# Mutational analysis of an antibody Fv modeled against a DUF1653 protein

Target, a DUF1653 domain-containing protein from Fusobacteriaceae: MKNLWRNKKNGKLYEVLSTAINATNKDDGVIMVLYTIDNRLFVREYNEFLVKFERSEFSSDIVEKLKSEI

Starting Fv: VH: QVQLVQSGAEVKKPGASVKVSCKASGYTFTNQLLNWVRQAPGQGLEWIGWIDMGYDAYKYNEKFKGRVTMTRDTSISTAYMELSRLRSDDTAVYYCATWDNKKRTGNYYWGQGTLVTVSS VL: DIQMTQSPSSLSASVGDRVTITCKASQNIIFFLAWFQQKPGKAPKALIYSIPLLQSGVPSRFSGSGSGTDFTLTISSLQPEDFATYYCQQNEFGRWTFGQGTKLEIK

Predicted complex (target, then binder):
């Protein structure tokens, strides 16, 4: 099941792929979120992601609804 | 450096409400989520939810949805957790806590805890 | 929801012992797991904020490892101040889930 999150500002649905540890000298040890839309990868600091995105309850419901409407 | 100082102990009767405060101090509040966690006597830790100190965002554990309200007053850097329709099994130490996702520290900060006792 | 199960629930050990505490998640974790120490009457204190990363100021005798569903906290040489209750904690995109705790007692 895809881990779908909606950007609160633009309304678009993104898939969260993973978290990662930032290894740059500036931000060594900072936890990042990796997410994607339209085959493009994005990265954002973990707490910022949680403020700006919301987990889509509709992503699971929408997918199941579409499957049931065959 | 973030410091979290909570309001004092409370004694309440069943059916009442309680509002616990948590005053945050430090140099960075942007994208900092303030969590509430409780621990009943002799029990483990139970997450209640979080509120964002910078923006109007929050998330509650569904177990408490409908009874919990988290608010903040940014002018005094204080977060609040209100729990209504109290029951005896709400007796616990209530903590505020935050995880500051920063370079090489990734520090967790916890308030000292607020004992809430619910008894008839 | 992901559930976290710690093993053992309690153990007795002597100063100088090597101690391992296990935490098992009910499903694969694609993000991070933390470890906390708590002494009676005190707030929890983070030891590892994301495996394998130690919280600043934590002695190097503490280490965390694991991935997927199986995680460990190891204390390489137990000290008198290490007798406490230990919790694993998962941060599932803002939702905190704790293990039930492991009480470490002096033998």
């Amino acid at each position: 099941m895809k881990n779908l999150w909606r950007n609160k500002k633009n309304g678009k649905l993104y898939e969260v792929l993973s978290t990662a540890i930032n290894a740059t000298n500036k931000d060594d040890g900072v936890i990042m979120v990796l997410y994607t839309i339209d085959n493009r990868l994005f990265v954002r600091e973990y707490n910022e992601f949680l403020v700006k995105f919301e987990r889509s309850e509709f992503s699971s419901d929408i997918v199941e609804k579409l499957k049931s409407e065959i | 450096q973030v410091q979290l100082v909570q309001s004092g102990a409370e004694v309440k009767k069943p059916g009442a409400s309680v509002k616990v405060s948590c005053k945050a101090s430090g140099y960075t509040f942007t994208n900092q989520l303030l969590n509430w966690v409780r621990q009943a006597p002799g029990q483990g830790l139970e997450w209640i939810g979080w509120i964002d100190m910078g923006y109007d965002a929050y998330k509650y554990n569904e177990k408490f949805k409908g009874r919990v309200t988290m608010t903040r007053d940014t002018s005094i850097s204080t977060a609040y957790m209100e729990l209504s329709r109290l029951r005896s099994d709400d007796t616990a130490v209530y903590y505020c806590a935050t995880w500051d996702n920063k370079k090489r520290t990734g520090n967790y900060y916890w308030g000292q805890g607020t004992l809430v006792t619910v008894s008839s | 929801d992901i559930q976290m199960t710690q093993s053992p629930s309690s153990l007795s050990a002597s100063v100088g012992d090597r101690v391992t505490i296990t935490c098992k998640a009910s499903q694969n974790i694609i993000f991070f797991l933390a470890w906390f120490q708590q002494k009676p009457g005190k707030a929890p204190k983070a030891l590892i904020y994301s495996i394998p990363l130690l919280q600043s100021g934590v002695p190097s005798r503490f280490s965390g490892s694991g991935s997927g569903t199986d995680f460990t906290l190891t204390i390489s040489s137990l000290q008198p101040e290490d007798f406490a209750t230990y919790y694993c904690q998962q941060n599932e995109f803002g939702r905190w889930t704790f293990g039930q705790g492991t009480k470490l007692e002096i033998k």

Residues are numbered sequentially along each chain; binder residues carry VH or VL, and unlabeled residues belong to the target. All structures and binding outcomes were computed, not measured.

The site comprised a helix bearing Tyr46, Asn47, Glu48, Leu50 and Val51, strand residues including Trp5, Thr19, Ile31, Glu45 and Arg55, and the Asn25–Asp28 loop. The starting design served as the first running best.

## 1. VH L33R + VH K103R

VH Leu33 (CDR-H1) packed against Asn47 and Leu50, while VH Lys103 (CDR-H3) lay along Lys26–Asp28 and hydrogen-bonded to the Asn25 backbone. With the running best as the baseline, the pair sharply lowered predicted affinity. No reliable pose emerged. Placing a charge against nonpolar Leu50 may have cost more than the conservative change at VH 103.

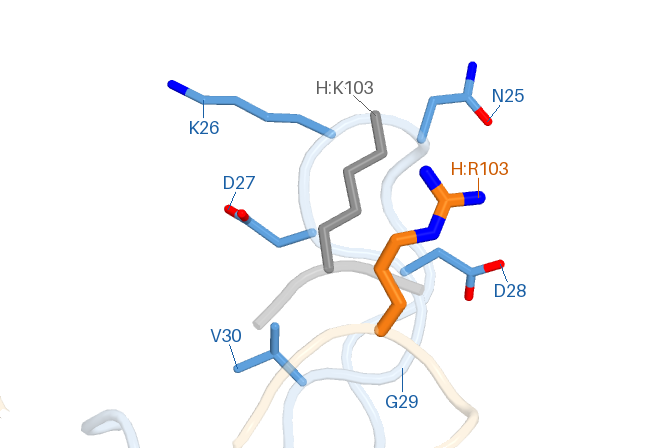
VH K103R beside target Asn25–Val30, with the old side chain gray, the new one orange and target residues blue. Here and below, any dashes link polar atoms that lie close in one sampled model; the discussion ignores those that don't recur across predictions.

## 2. VH N101Y + VH K103N + VL I51L

VH Asn101 (CDR-H3) hydrogen-bonded to Glu45 and the Ile31 backbone, VH Lys103 contacted the target loop, and VL Ile51 (CDR-L2) grazed Ile21. Against the running best, this mutant likely lost on binding. Its placement was uncertain, but a bulky tyrosine probably could not reproduce the hydrogen bonds of a compact amide.

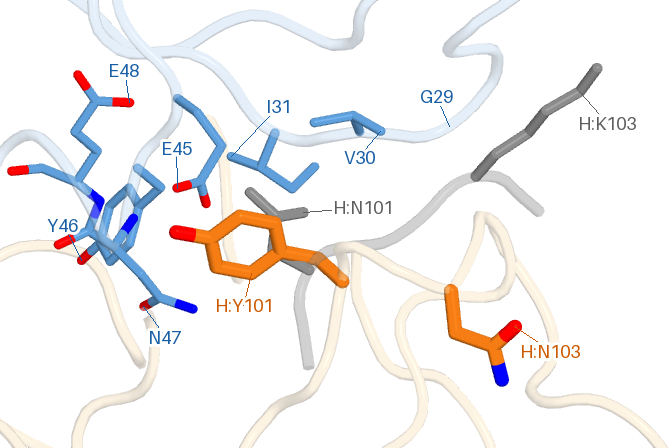
VH N101Y + VH K103N overlaid on the earlier pose, near Gly29–Ile31 and Glu45–Glu48.

## 3. VH N31D + VH N101Q + VL Y49R

VH Asn31 (CDR-H1) touched Asn47 and Glu48, VH Asn101 bridged Ile31 and Glu45, and framework VL Tyr49 hydrogen-bonded to the Gly29 backbone. Following these mutations, the Fv was predicted to bind more weakly. The model gave no dependable pose. Aspartate may have repelled Glu48, and glutamine may have been too long for the bridge.

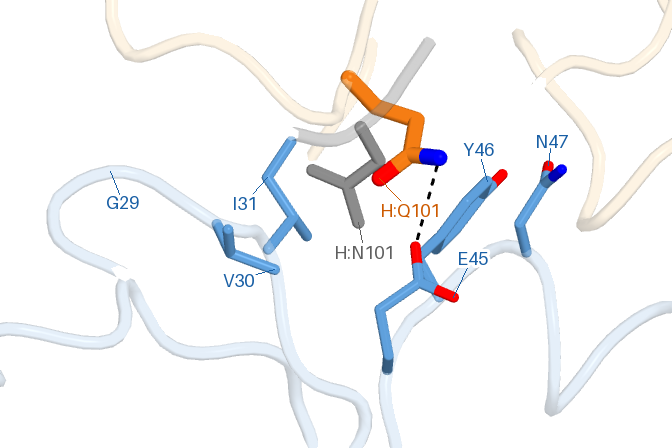
VH N101Q near Gly29–Ile31 and Glu45–Asn47.

## 4. VH N31Y + VL I51A

VH Asn31 rested on Asn47 and Glu48, and VL Ile51 only brushed Ile21. Incorporating both mutations boosted predicted affinity, and this mutant became the running best. VH Tyr31 extended along the helix to Val51 and Lys52 and formed a backbone hydrogen bond to Asn47, while VH Trp99 lost its own. VL Ala51 made no stable contact. The ring's wider coverage plausibly explained the gain, although neither mutation was tested alone.

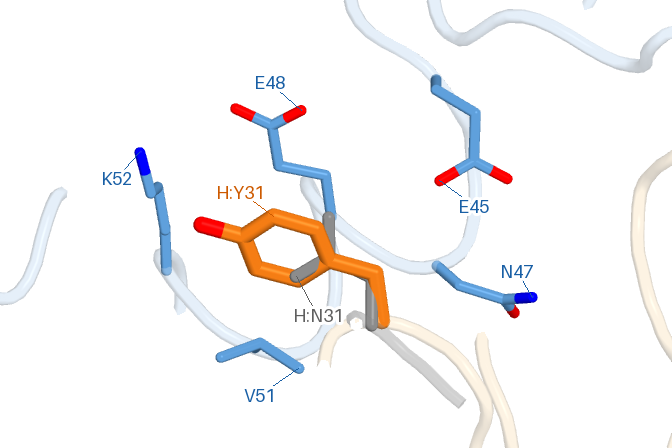
VH N31Y with Asn47, Glu48, Val51 and Lys52.

## 5. VH Q32R + VL S50D + VL G94A

VH Gln32 and VL Ser50 lightly touched Asn47 and Ile31, respectively, and VL Gly94 (CDR-L3) made a backbone hydrogen bond to Tyr46. When modeled, the combination appeared to impair binding severely. No pose could be trusted. Possible causes included a charge beside hydrophobic Ile31 and a backbone turn that required glycine.

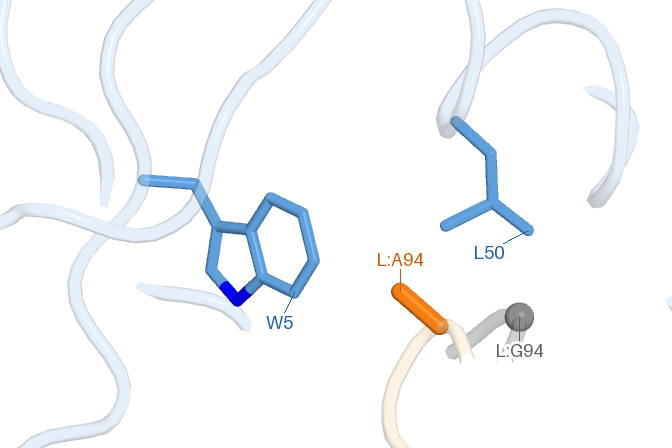
VL G94A overlaid on the earlier pose, near Trp5 and Leu50.

## 6. VH Y31Q + VL F32E + VL N91F

VH Tyr31 covered the helix, VL Phe32 (CDR-L1) packed against Ile31 and Tyr46, and VL Asn91 (CDR-L3) hydrogen-bonded to Tyr46. These mutations weakened predicted affinity. VH Gln31 only grazed Asn47, VL Glu32 traded its packing for a hydrogen bond to Thr19, and VL Phe91 kept the backbone bond to Tyr46 but lost the side-chain one. VL Phe93 also shifted toward Arg55. The new polar contact apparently did not repay the lost packing.

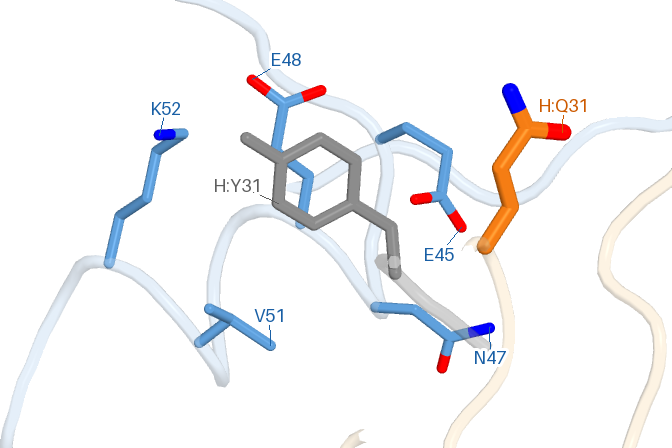
VH Y31Q with Asn47, Glu48, Val51 and Lys52.

## 7. VH W50D + VL F32S + VL F93M

VH Trp50 (CDR-H2) contacted Leu50, VL Phe32 contacted Ile31 and Tyr46, and VL Phe93 (CDR-L3) sat among Trp5, Val16, Thr19, Val33, Tyr46 and Leu50. Relative to the running best, the mutations greatly lowered predicted affinity. VH Asp50 disengaged and VL Ser32 merely brushed Thr19. VL Met93 stayed in the pocket, reaching Phe49 but losing Val16 and Thr19. Removing these aromatic rings probably left hydrophobic target surface poorly covered.

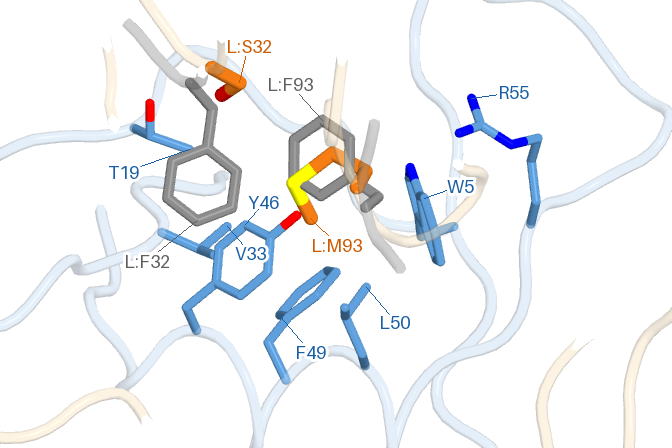
VL F93M + VL F32S with Trp5, Thr19, Val33, Tyr46, Phe49 and Leu50.

## 8. VH K103P + VL I30S + VL N91D

VH Lys103 contacted Lys26 and Asp27, VL Ile30 (CDR-L1) touched Ser18 and made a backbone hydrogen bond to Thr19, and VL Asn91 bonded to Tyr46. Against the running best, this mutant likely won on binding, and it was carried forward.

VH Pro103 packed against Asp27 and Val30, VL Ser30 grazed Thr19, and VL Asp91 kept a side-chain hydrogen bond to Tyr46. Elsewhere, VH Arg104 bonded to the Asn25 backbone, VH Tyr31 bonded to Lys52 and VH Ala57 reached Val51, while VL Leu53 left Ile21. Proline may have stiffened CDR-H3 favorably, but its contribution was not isolated.

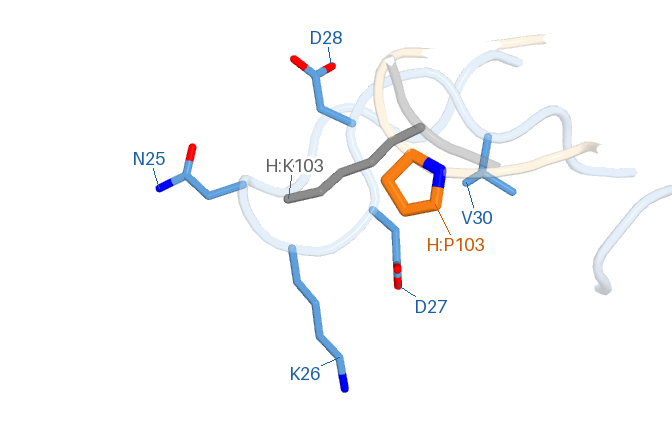
VH K103P beside Asn25–Asp28 and Val30.

## 9. VH N101D + VH R104K + VL F93A

VH Asn101 bridged Ile31 and Glu45, VH Arg104 (CDR-H3) bonded to the Asn25 and Asp28 backbones, and VL Phe93 filled its hydrophobic pocket. Following these mutations, the Fv was predicted to bind far more weakly. The complex could not be modeled reliably. Alanine would leave the pocket largely empty, and aspartate would put a like charge beside Glu45 without a side-chain hydrogen-bond donor.

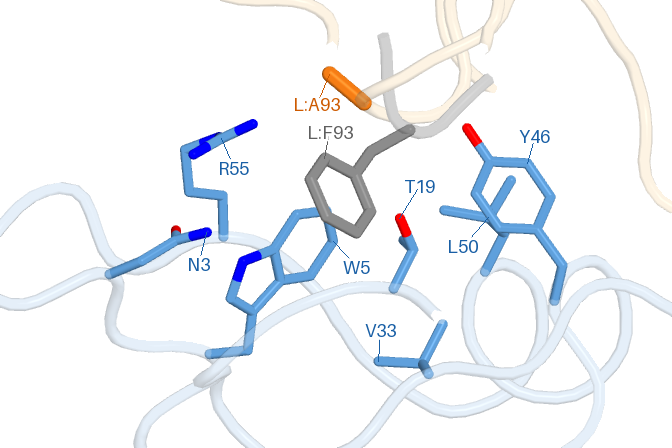
VL F93A overlaid on the earlier pose, among Trp5, Thr19, Val33, Tyr46 and Leu50.

## 10. VH Y31E + VH L33T + VL E92D

VH Tyr31 lay along the helix, VH Leu33 touched Asn47 and Leu50, and VL Glu92 (CDR-L3) formed a salt bridge with Arg55. Incorporating the mutations markedly reduced predicted affinity. VH Glu31 only skimmed Asn47 and Val51, VH Thr33 retained just Leu50, and VL Asp92 preserved the bridge. New polar contacts, including a salt bridge from VH Asp52 to Lys8, apparently could not offset the lost helix packing.

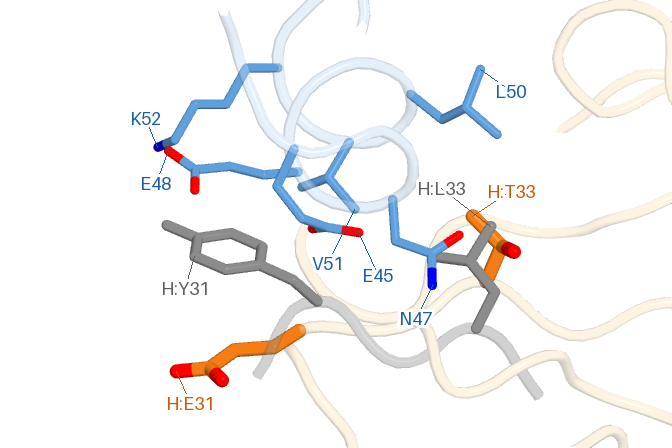
VH Y31E + VH L33T with Asn47, Glu48 and Leu50–Lys52.

## 11. VH Y55H + VL F31L + VL F32P

VH Tyr55 (CDR-H2) packed against Val51, VL Phe31 (CDR-L1) against Thr19–Ile21 and Ile31, and VL Phe32 against Thr19, Ile31 and Tyr46. In the model, the combination appeared to leave binding about unchanged, and the running best was retained. VH His55 still covered Val51, VL Leu31 grazed Thr19 and VL Pro32 kept only Tyr46. Hydrogen bonds regained by VH Trp99, VL Ser30 and VL Tyr49 may have balanced the reduced packing.

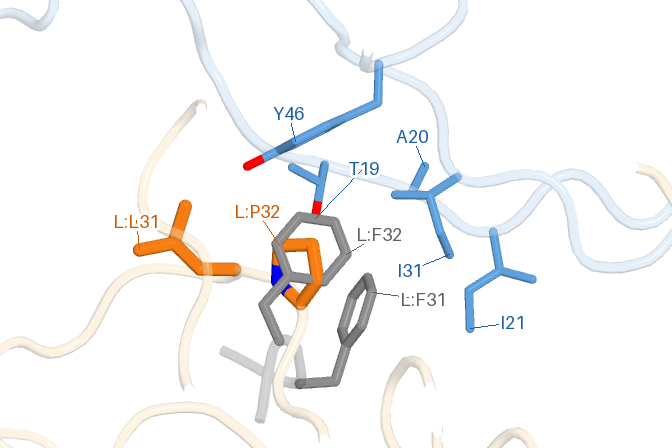
VL F32P + VL F31L with Thr19–Ile21, Ile31 and Tyr46.

## 12. VH Y31M + VL S30D + VL F31R

VH Tyr31 spanned the helix from Asn47 to Lys52, VL Ser30 brushed Thr19, and VL Phe31 covered Thr19–Ile21 and Ile31. These mutations greatly weakened predicted affinity. No credible pose was obtained. Flexible methionine may have substituted poorly for a flat ring, and arginine probably suited the isoleucine patch less than the leucine tolerated earlier.

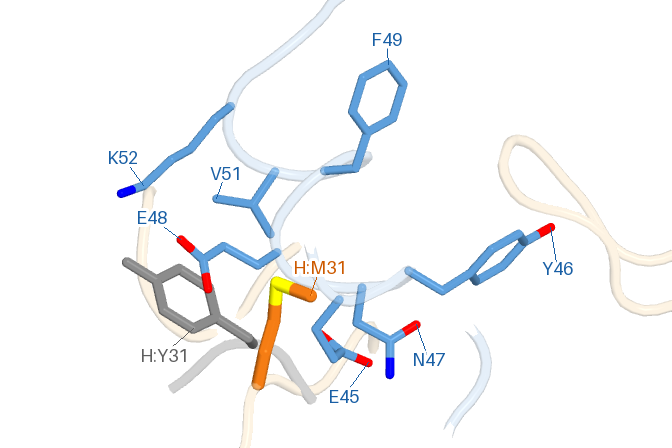
VH Y31M overlaid on the earlier pose, near Asn47, Glu48, Val51 and Lys52.

## 13. VH Y31E + VH N101S

VH Tyr31 packed along the helix, while VH Asn101 packed against Val30, Ile31 and Glu45 and bonded to the latter two. With the running best as the baseline, the pair steeply lowered predicted affinity. VH Glu31 lost stable contact, perhaps repelled by Glu48. VH Ser101 kept only the Glu45 bond, seemingly too short to span the site, and VH Pro103 and VH Arg104 lost contacts with the target loop.

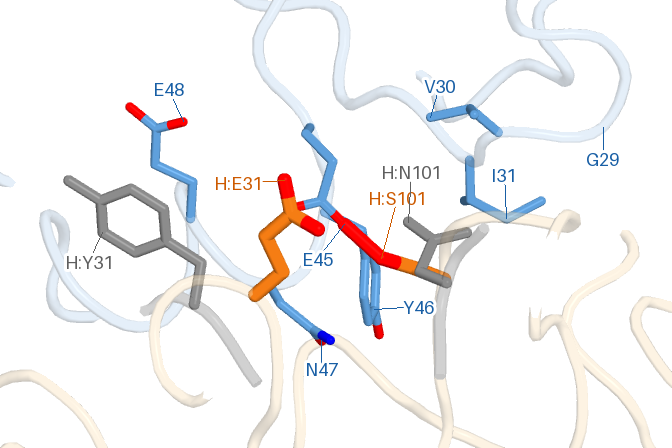
VH N101S + VH Y31E with Gly29–Ile31 and Glu45–Glu48.

## 14. VH Y55L + VL G94R

VH Tyr55 rested on Val51, and the VL Gly94 backbone bonded to Tyr46. Against the running best, this mutant likely lost on binding by a wide margin. VH Leu55 scarcely reached Val51, and VL Arg94 lost the Tyr46 bond and approached Arg55. Charge repulsion probably contributed, although the earlier loss in a mutant with alanine here suggested that any side chain might fit poorly.

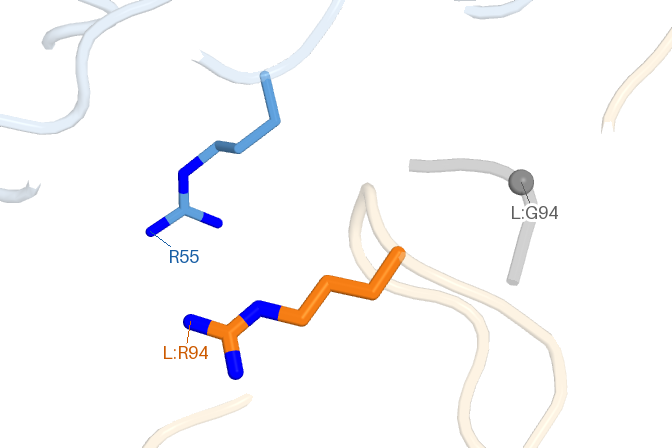
VL G94R near Arg55, with the earlier binder overlaid on the new pose.

## 15. VH D52A + VL S30G + VL F32L

VH Asp52 (CDR-H2) packed against Val51, VL Ser30 grazed Thr19, and VL Phe32 contacted Thr19, Ile31 and Tyr46. Following these mutations, the Fv was predicted to bind more strongly, and it became the running best. VL Leu32 kept the same partners, VH Ala52 lightly touched Val51 and VL Gly30 made no stable contact. VH Trp99 regained its Asn47 bond as VH Tyr31 lost its Lys52 bond. The contacts did not clearly explain the gain; removing a charge beside Val51 may have helped.

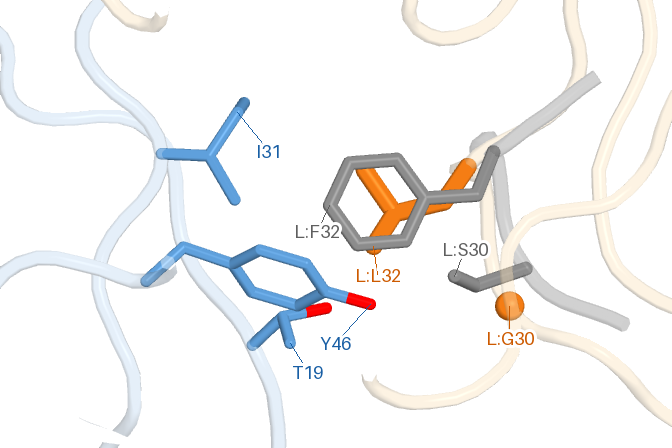
VL F32L + VL S30G with Thr19, Ile31 and Tyr46.

## 16. VH Y31R + VH P103Y + VL L32N

VH Tyr31 contacted Asn47, Glu48 and Val51, VH Pro103 contacted Asp27 and Val30, and VL Leu32 contacted Thr19, Ile31 and Tyr46. Incorporating these mutations substantially reduced predicted affinity. VH Arg31 turned toward Glu45 with a backbone bond to Asn47, VH Tyr103 moved to Ile21 and Gly29, and VL Asn32 disengaged. VH Trp99 and VH Arg104 also lost hydrogen bonds. Lost nonpolar packing and a rearranged CDR-H3 were plausible causes.

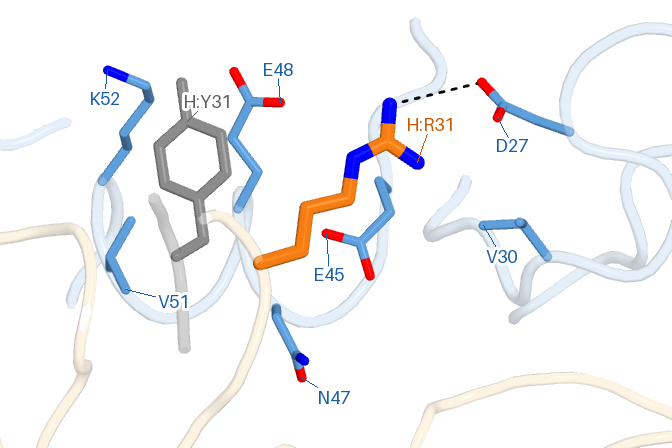
VH Y31R with Glu45, Asn47, Glu48, Val51 and Lys52.

## Final design and target preferences

Mutant 15 was the overall best, with far better predicted binding than the start and a moderately confident interface. It carried VH N31Y + VH D52A + VH K103P + VL I30G + VL F32L + VL I51A + VL N91D.

Final Fv: VH: QVQLVQSGAEVKKPGASVKVSCKASGYTFTYQLLNWVRQAPGQGLEWIGWIAMGYDAYKYNEKFKGRVTMTRDTSISTAYMELSRLRSDDTAVYYCATWDNKPRTGNYYWGQGTLVTVSS VL: DIQMTQSPSSLSASVGDRVTITCKASQNIGFLLAWFQQKPGKAPKALIYSAPLLQSGVPSRFSGSGSGTDFTLTISSLQPEDFATYYCQQDEFGRWTFGQGTKLEIK

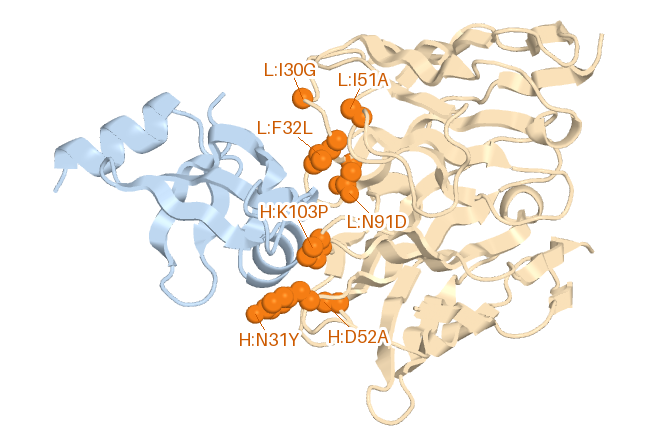
The final complex, with the target pale blue, the binder pale orange and side chains that differ from the start shown as orange spheres.

Because mutations were always combined, preferences at single positions remained inferences. The predictions favored hydrophobic coverage around Tyr46, with phenylalanine at VL 93 and a nonpolar residue such as leucine at VL 32. On the helix, they favored tyrosine at VH 31, leucine at VH 33, tryptophan at VH 50 and an aromatic ring at VH 55. In CDR-H3, the preferred design had VH Trp99 against Ile31 and Tyr46, VH Asn101 bridging Ile31 and Glu45, and VH Pro103 and VH Arg104 along the target loop. In CDR-L3, VL Asp91 and the VL Gly94 backbone bonded to Tyr46, and an acidic residue at VL 92 paired with Arg55.

The predictions disfavored polar or charged residues at VL 32, acids near Glu45 or Glu48, positive charge near Arg55, and replacement of VH Tyr31, VH Asn101, VL Phe93 or VL Gly94.